A minibinder series against a cinnamoyl ester hydrolase

A leucine on a loop between two strands is the landmark of this binding site, offering a partner both its side chain and its backbone. It belongs to the target, a cinnamoyl ester hydrolase from Actinomycetes, of which the sequence here may be a single domain. All structures and binding outcomes below are computed, and none is measured.

Target sequence: MTTTCPSGQHAHHDVYAAQCPCRALLDLLANKWSALAIGALEDGPQRFGELQRKLQGVSPKVLTQTLRRLEDFGILDRTVYPAVPLHVEYSLTPLGQSAAIPLNALRAWVEDNIDNALTPEPAVR

Starting minibinder, 77 residues: GETLREQAMRQYLELLRIKARAEREGASAAELRAVKRLLWVYTVALAGDGPIQPEMVEMIEEALRRPMFQEVKRKYQ

Modelled complex:
């Protein structure tokens, strides 16, 4: 366990403090595959193949690692239904749903500003 | 012969038995983590009815070779 922020009895976490445990959560959520996976899960449970197809370019190894980390942080649930073939669904927890809100804002900003970032000219005429 | 998928399913079921025994016998957190990590990979590999993706086969094979898992298998199989 890492310590909380150094600010005292009513301390909140401080992401700028190197030892704050919120750094690990920020590292997870700043990962593009984590952010994209959370977005893909907003509309309900998904199977691995559905996520892989939506997250174009992700390898199955990277997606597995991403989903496992998200589960470890309580962002998603994995449900294994005993069947042949095995049926596995991934879904956001309430914490994951709340994380999707700021991540959606980030994705929208990226989509709206990619042209400015690549070719930063005024949008005139 | 047994298909790759049938072999993987048999191995998955054996891992569940190993995990259950390890839990009953008080295995360490590191021992349980080794089994659970491998189970996680198997659930991805076996989900659905399609071919097991080659990268998942590679992940399984690498995890099976890890010394911690080999020791867990020897101890709890």

That leucine, Leu86, meets the binder's first and second helices and the loop after them. The second helix also lies across a target helix and its neighboring strands, while the third rests near the target's Pro60. Each candidate makes one replacement in the binder and is compared with the template, the best design so far.

The first candidate changes glutamate 55 to threonine and is inferior by the score. Glu55, in the third helix, rests against the target's Pro60, which threonine only grazes. The shorter, branched side chain probably lacks the reach.

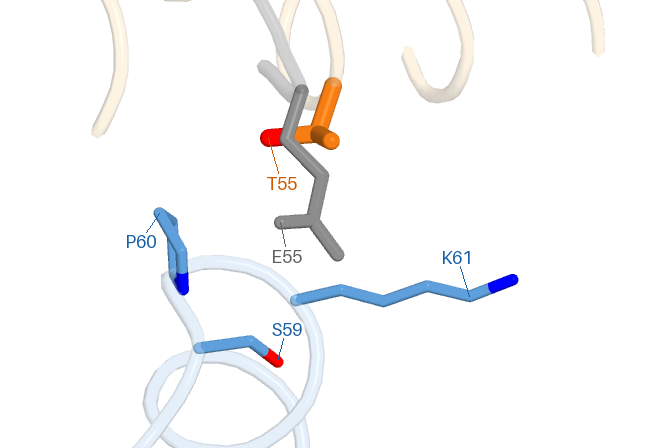
Glutamate 55 to threonine, with the old side chain in gray, the new one in orange and the target's Ser59, Pro60 and Lys61 in blue. The close-ups each come from a single predicted structure, whose polar contacts are dashed; the text goes by what most predictions agree on, which may be fewer bonds.

With glutamate 55 to aspartate, predicted affinity is lower. Aspartate keeps both the charge and the contact with the target's Pro60, so the contacts do not explain the loss. Like threonine, it is shorter than glutamate and less suited to a helix, which may account for both results. Glu55 stays.

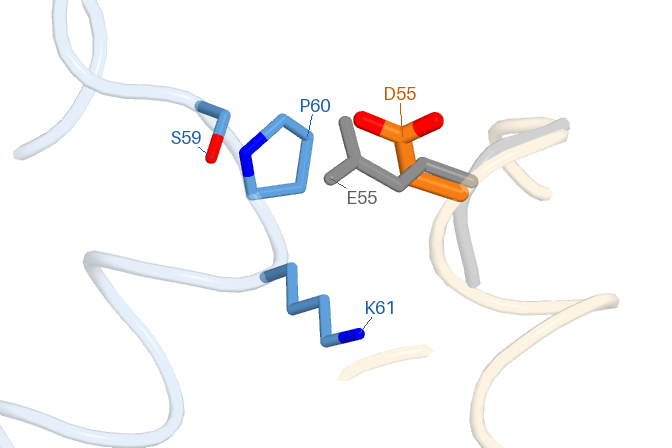
Glutamate 55 to aspartate, beside the target's Ser59, Pro60 and Lys61.

Valine 44 to methionine is predicted to destabilize the complex severely. From the second helix, Val44 presses on the target's Phe48, whereas the methionine variant has no reliably modelled binding position. A space that suits a compact hydrophobic group may be too tight for a longer one.

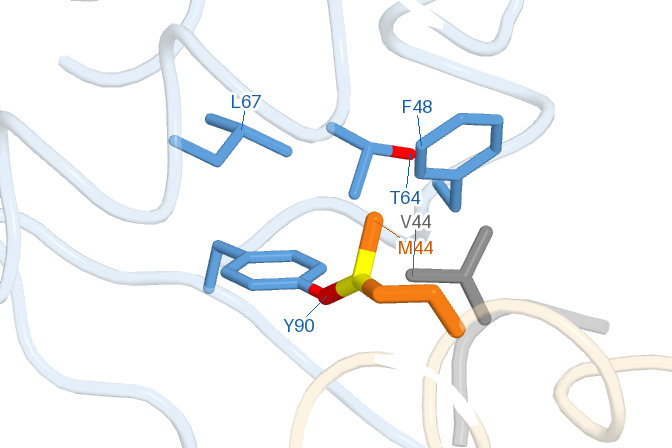
Valine 44 to methionine, with the target's Phe48, Thr64, Leu67 and Tyr90.

The candidate carrying tryptophan 40 to glutamine is far less likely to bind, by the model. Trp40, also in the second helix, nestles among the target's Thr64, Leu67, Arg68, Glu71, Arg78 and Tyr90 and donates a hydrogen bond to Glu71. With glutamine, the binder's placement becomes uncertain. An amide can form hydrogen bonds, but it presumably cannot replace the broad surface of a ring.

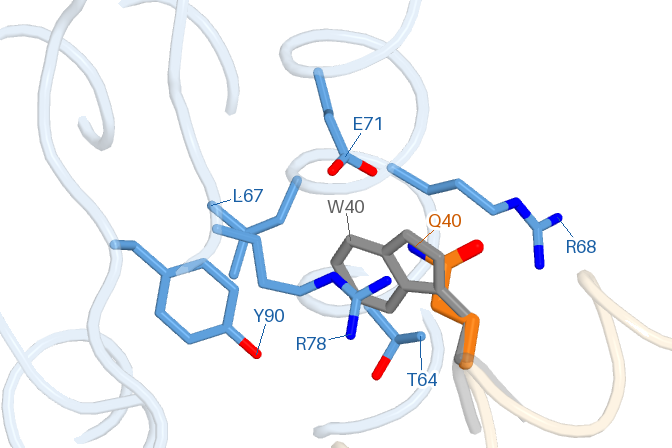
Tryptophan 40 to glutamine, overlaid on the template's pose among the target's Leu67, Arg68, Glu71 and Tyr90.

The candidate carrying tryptophan 40 to phenylalanine is far superior by the score and becomes the template. Phenylalanine touches the same target residues but gives up the hydrogen bond to Glu71, which is evidently dispensable. The smaller, nonpolar ring may sit more comfortably in this pocket, where even charged residues can offer the hydrocarbon parts of their side chains.

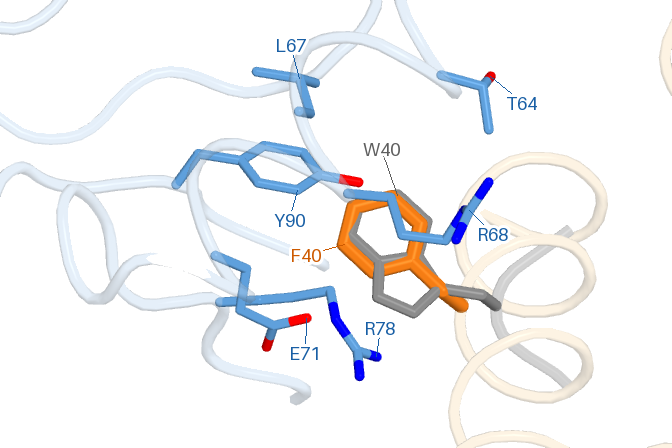
Tryptophan 40 to phenylalanine, among the target's Thr64, Leu67, Arg68, Glu71, Arg78 and Tyr90.

Threonine 43 to tryptophan greatly underperforms in silico. Thr43, a helical turn beyond Phe40, hydrogen-bonds to the target's Arg78 and lies against its Val80. No dependable complex emerges with tryptophan, whose bulk probably cannot fit against the target's strands.

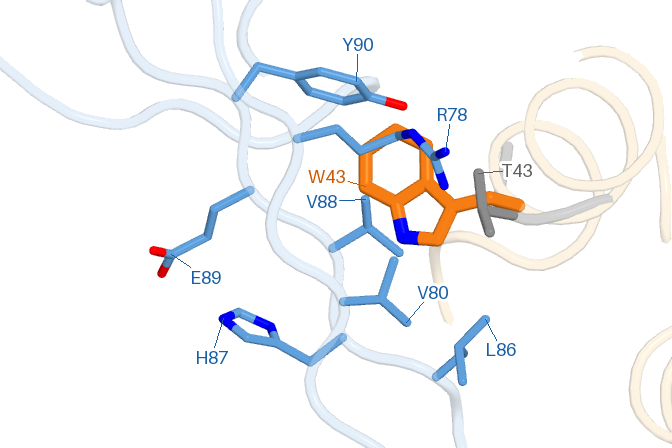
Threonine 43 to tryptophan, overlaid on the template's pose near the target's Arg78, Val80, Leu86 and Val88.

Alanine 47 to aspartate is predicted to stabilize the complex and is carried forward. In the loop after the second helix, alanine simply touches the target's Val88. Aspartate keeps that contact, accepts a hydrogen bond from the Val88 backbone and forms a salt bridge with the target's Arg47. Elsewhere, the binder's Met9 now reaches the target's Leu86, and the binder's Glu55 meets the target's Lys61. The gain plausibly comes from placing a carboxylate where a positive charge and a backbone donor lie together.

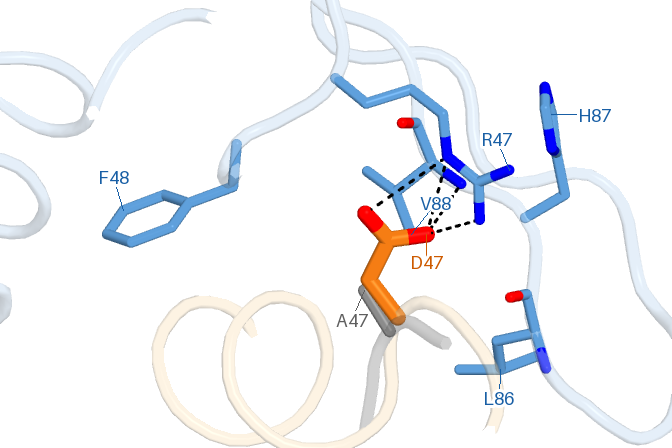
Alanine 47 to aspartate, beside the target's Arg47, Phe48 and Val88.

After phenylalanine 40 to arginine, predicted affinity is much lower. The ring's packing against the target's helix and Arg78 gives way to an arrangement too uncertain to interpret. A likely cause is the arrival of a flexible, positive side chain in a pocket already bordered by the target's Arg68 and Arg78.

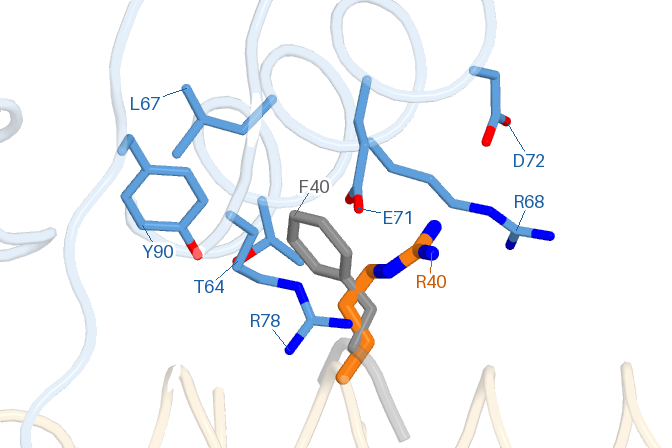
Phenylalanine 40 to arginine, with the target's Arg68, Glu71, Asp72 and Arg78.

Leucine 46 to glutamate is far inferior by the score. Leu46, at the end of the second helix, leans on the target's Leu86. Glutamate still touches that leucine and adds a backbone hydrogen bond to it, but neighboring contacts shift. The binder's Asp47 loses its bond to the target's Val88 backbone. The binder's Asp49 leaves the target's Pro85 for its Arg47 and Gly49, and the binder's Arg5 comes to touch Pro85. The new contacts apparently do not repay the lost bond and the cost of setting a charge against a hydrophobic side chain.

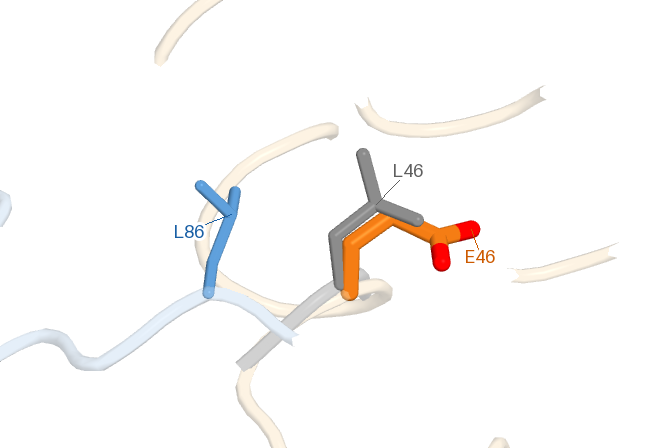
Leucine 46 to glutamate, next to the target's Leu86.

Methionine 9 to leucine leaves predicted affinity about the same, and the template stands. Met9, in the first helix, lies against the target's Leu86, while leucine only brushes that residue and nearby Val84. This contact seems to contribute little.

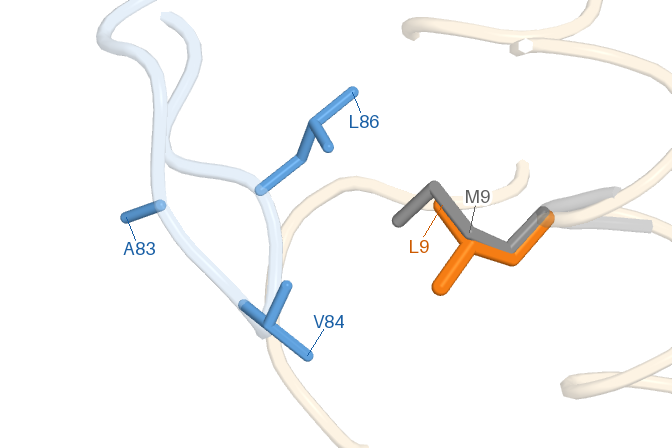
Methionine 9 to leucine, near the target's Ala83, Val84 and Leu86.

With glutamine 53 to leucine, the candidate is about as likely to bind as the template, by the model, and is not kept. This loop position loses its hydrogen bond to the target's Gln52 but stays against the target's Pro60. Water may compete well enough for that bond to make it worth little.

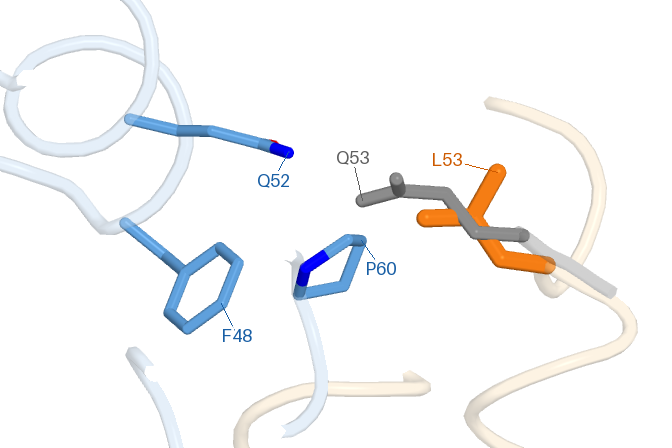
Glutamine 53 to leucine, with the target's Phe48, Gln52 and Pro60.

Aspartate 47 to glycine is predicted to destabilize the complex greatly. The salt bridge to the target's Arg47 and the hold on its Val88 disappear, leaving a hydrogen bond from the glycine backbone to Arg47. The binder's Gly48 also loses its backbone bond to the target's Leu86, and the binder's Met9 and Asp49 part from Leu86 and Pro85, respectively. Removing the anchoring side chain while adding flexibility probably loosens the whole loop.

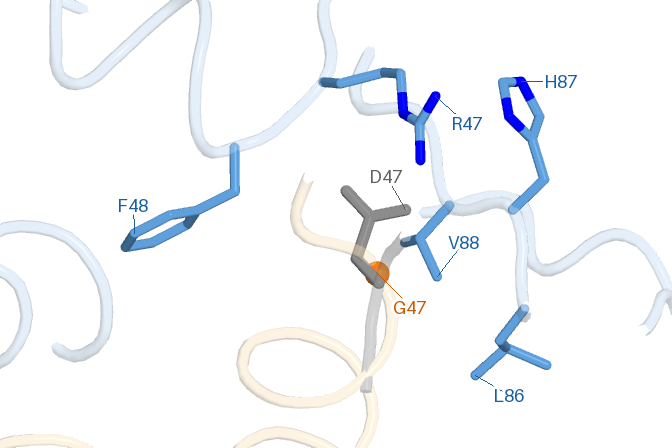
Aspartate 47 to glycine, beside the target's Arg47, Leu86 and Val88.

Arginine 37 to aspartate performs on a par with the template in silico. Arg37, in the second helix, lies against the target's Arg68 despite their like charges. Aspartate turns that contact into a salt bridge, while the binder's Met9 slips off the target's Leu86. An ion pair open to water often yields little, which may be the case here. Arg37 remains.

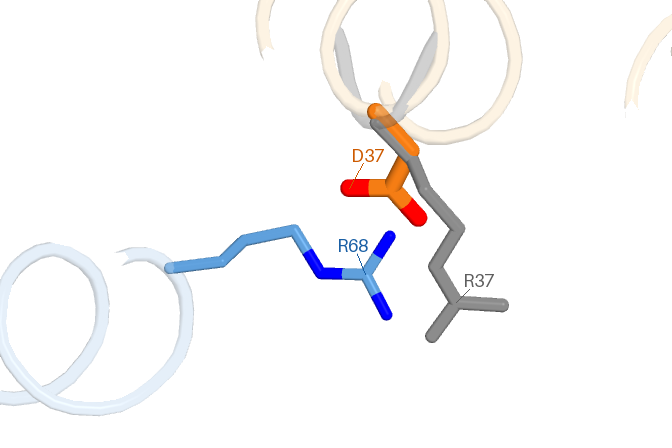
Arginine 37 to aspartate, next to the target's Arg68.

For threonine 43 to glutamate, predicted affinity is essentially unchanged, so Thr43 is retained. The hydrogen bond to the target's Arg78 becomes a salt bridge, and glutamate touches the target's Val80 and Leu86, although the binder's Met9 loses contact with the latter. The position appears to accept either a small or a flexible polar partner for the arginine, unlike the rigid bulk of tryptophan.

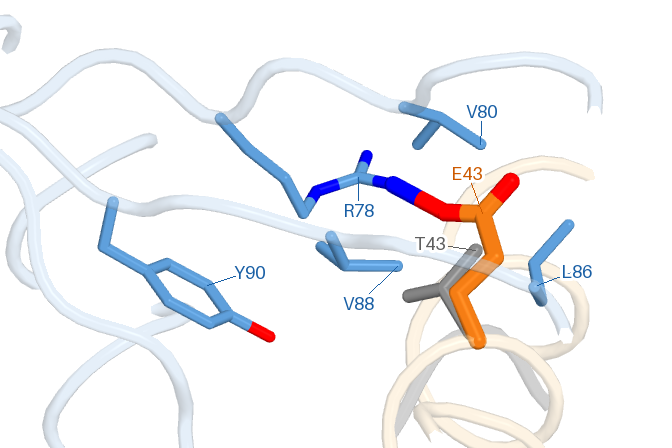
Threonine 43 to glutamate, with the target's Arg78, Val80 and Leu86.

Phenylalanine 40 to leucine underperforms in silico by a wide margin. Leucine still touches the target's Arg68 and Arg78 but no longer reaches its Thr64, Leu67 or Glu71. Hydrophobic character alone seems insufficient: taken together, the variants here suggest a pocket that needs a flat aromatic ring and fits phenylalanine better than tryptophan.

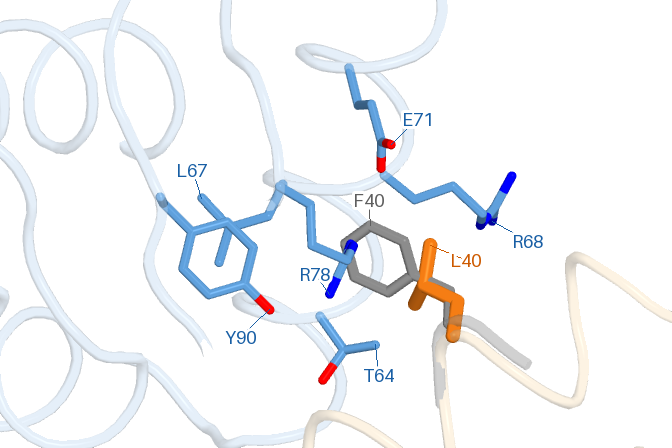
Phenylalanine 40 to leucine, among the target's Thr64, Leu67, Arg68, Glu71 and Arg78.

Methionine 56 to isoleucine gives a candidate that is more likely to bind, by the model, and it becomes the template. Both side chains reach from the third helix to the target's Pro60, so the contacts leave the gain unexplained. Isoleucine is less flexible and may give up less freedom on settling against the proline ring.

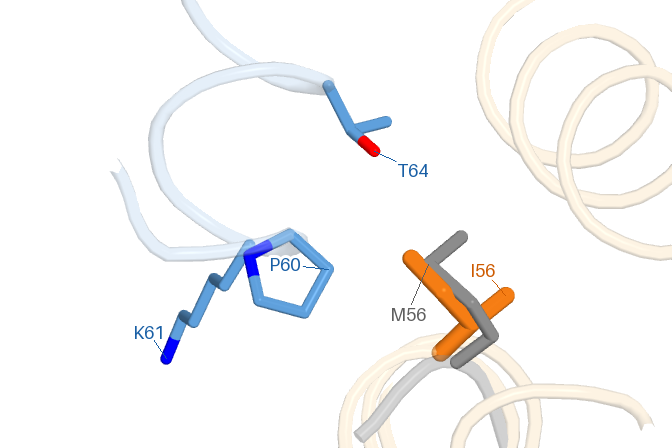
Methionine 56 to isoleucine, near the target's Pro60, Lys61 and Thr64.

The best design of the series therefore combines tryptophan 40 to phenylalanine, alanine 47 to aspartate and methionine 56 to isoleucine. It is far superior to the starting design by the score, and its interface is predicted with confidence.

Final sequence: GETLREQAMRQYLELLRIKARAEREGASAAELRAVKRLLFVYTVALDGDGPIQPEIVEMIEEALRRPMFQEVKRKYQ

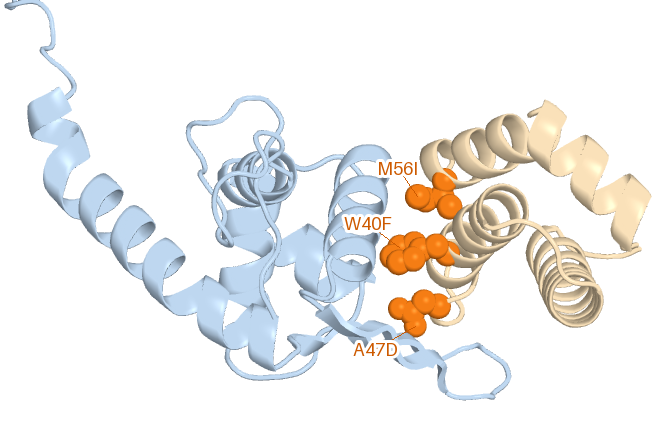
The whole final complex, with the target in pale blue, the binder in pale orange and the side chains that differ from the start as orange spheres.

Against this target, the predictions favor a binder anchored by its second helix and the following loop. Position 40 does best with phenylalanine, in the pocket lined by the target's Leu67, Arg68 and Arg78. Position 47 does best with aspartate, which engages the target's Arg47 and Val88 backbone. Around these anchors, they favor a compact valine at 44 against the target's Phe48, a hydrophobic leucine at 46 against its Leu86, and threonine or glutamate at 43 facing its Arg78. Near the target's Pro60, they prefer glutamate at 55 and isoleucine at 56.

The predictions argue against polar, charged or smaller aliphatic side chains at 40, a large ring at 43, a longer side chain at 44, a negative charge at 46, glycine at 47 and shorter residues at 55. They are indifferent to the replacements tried at binder positions 9, 37 and 53. Of the new salt bridges, only the one at 47, which comes with a hydrogen bond to the target's backbone, is accompanied by higher predicted affinity.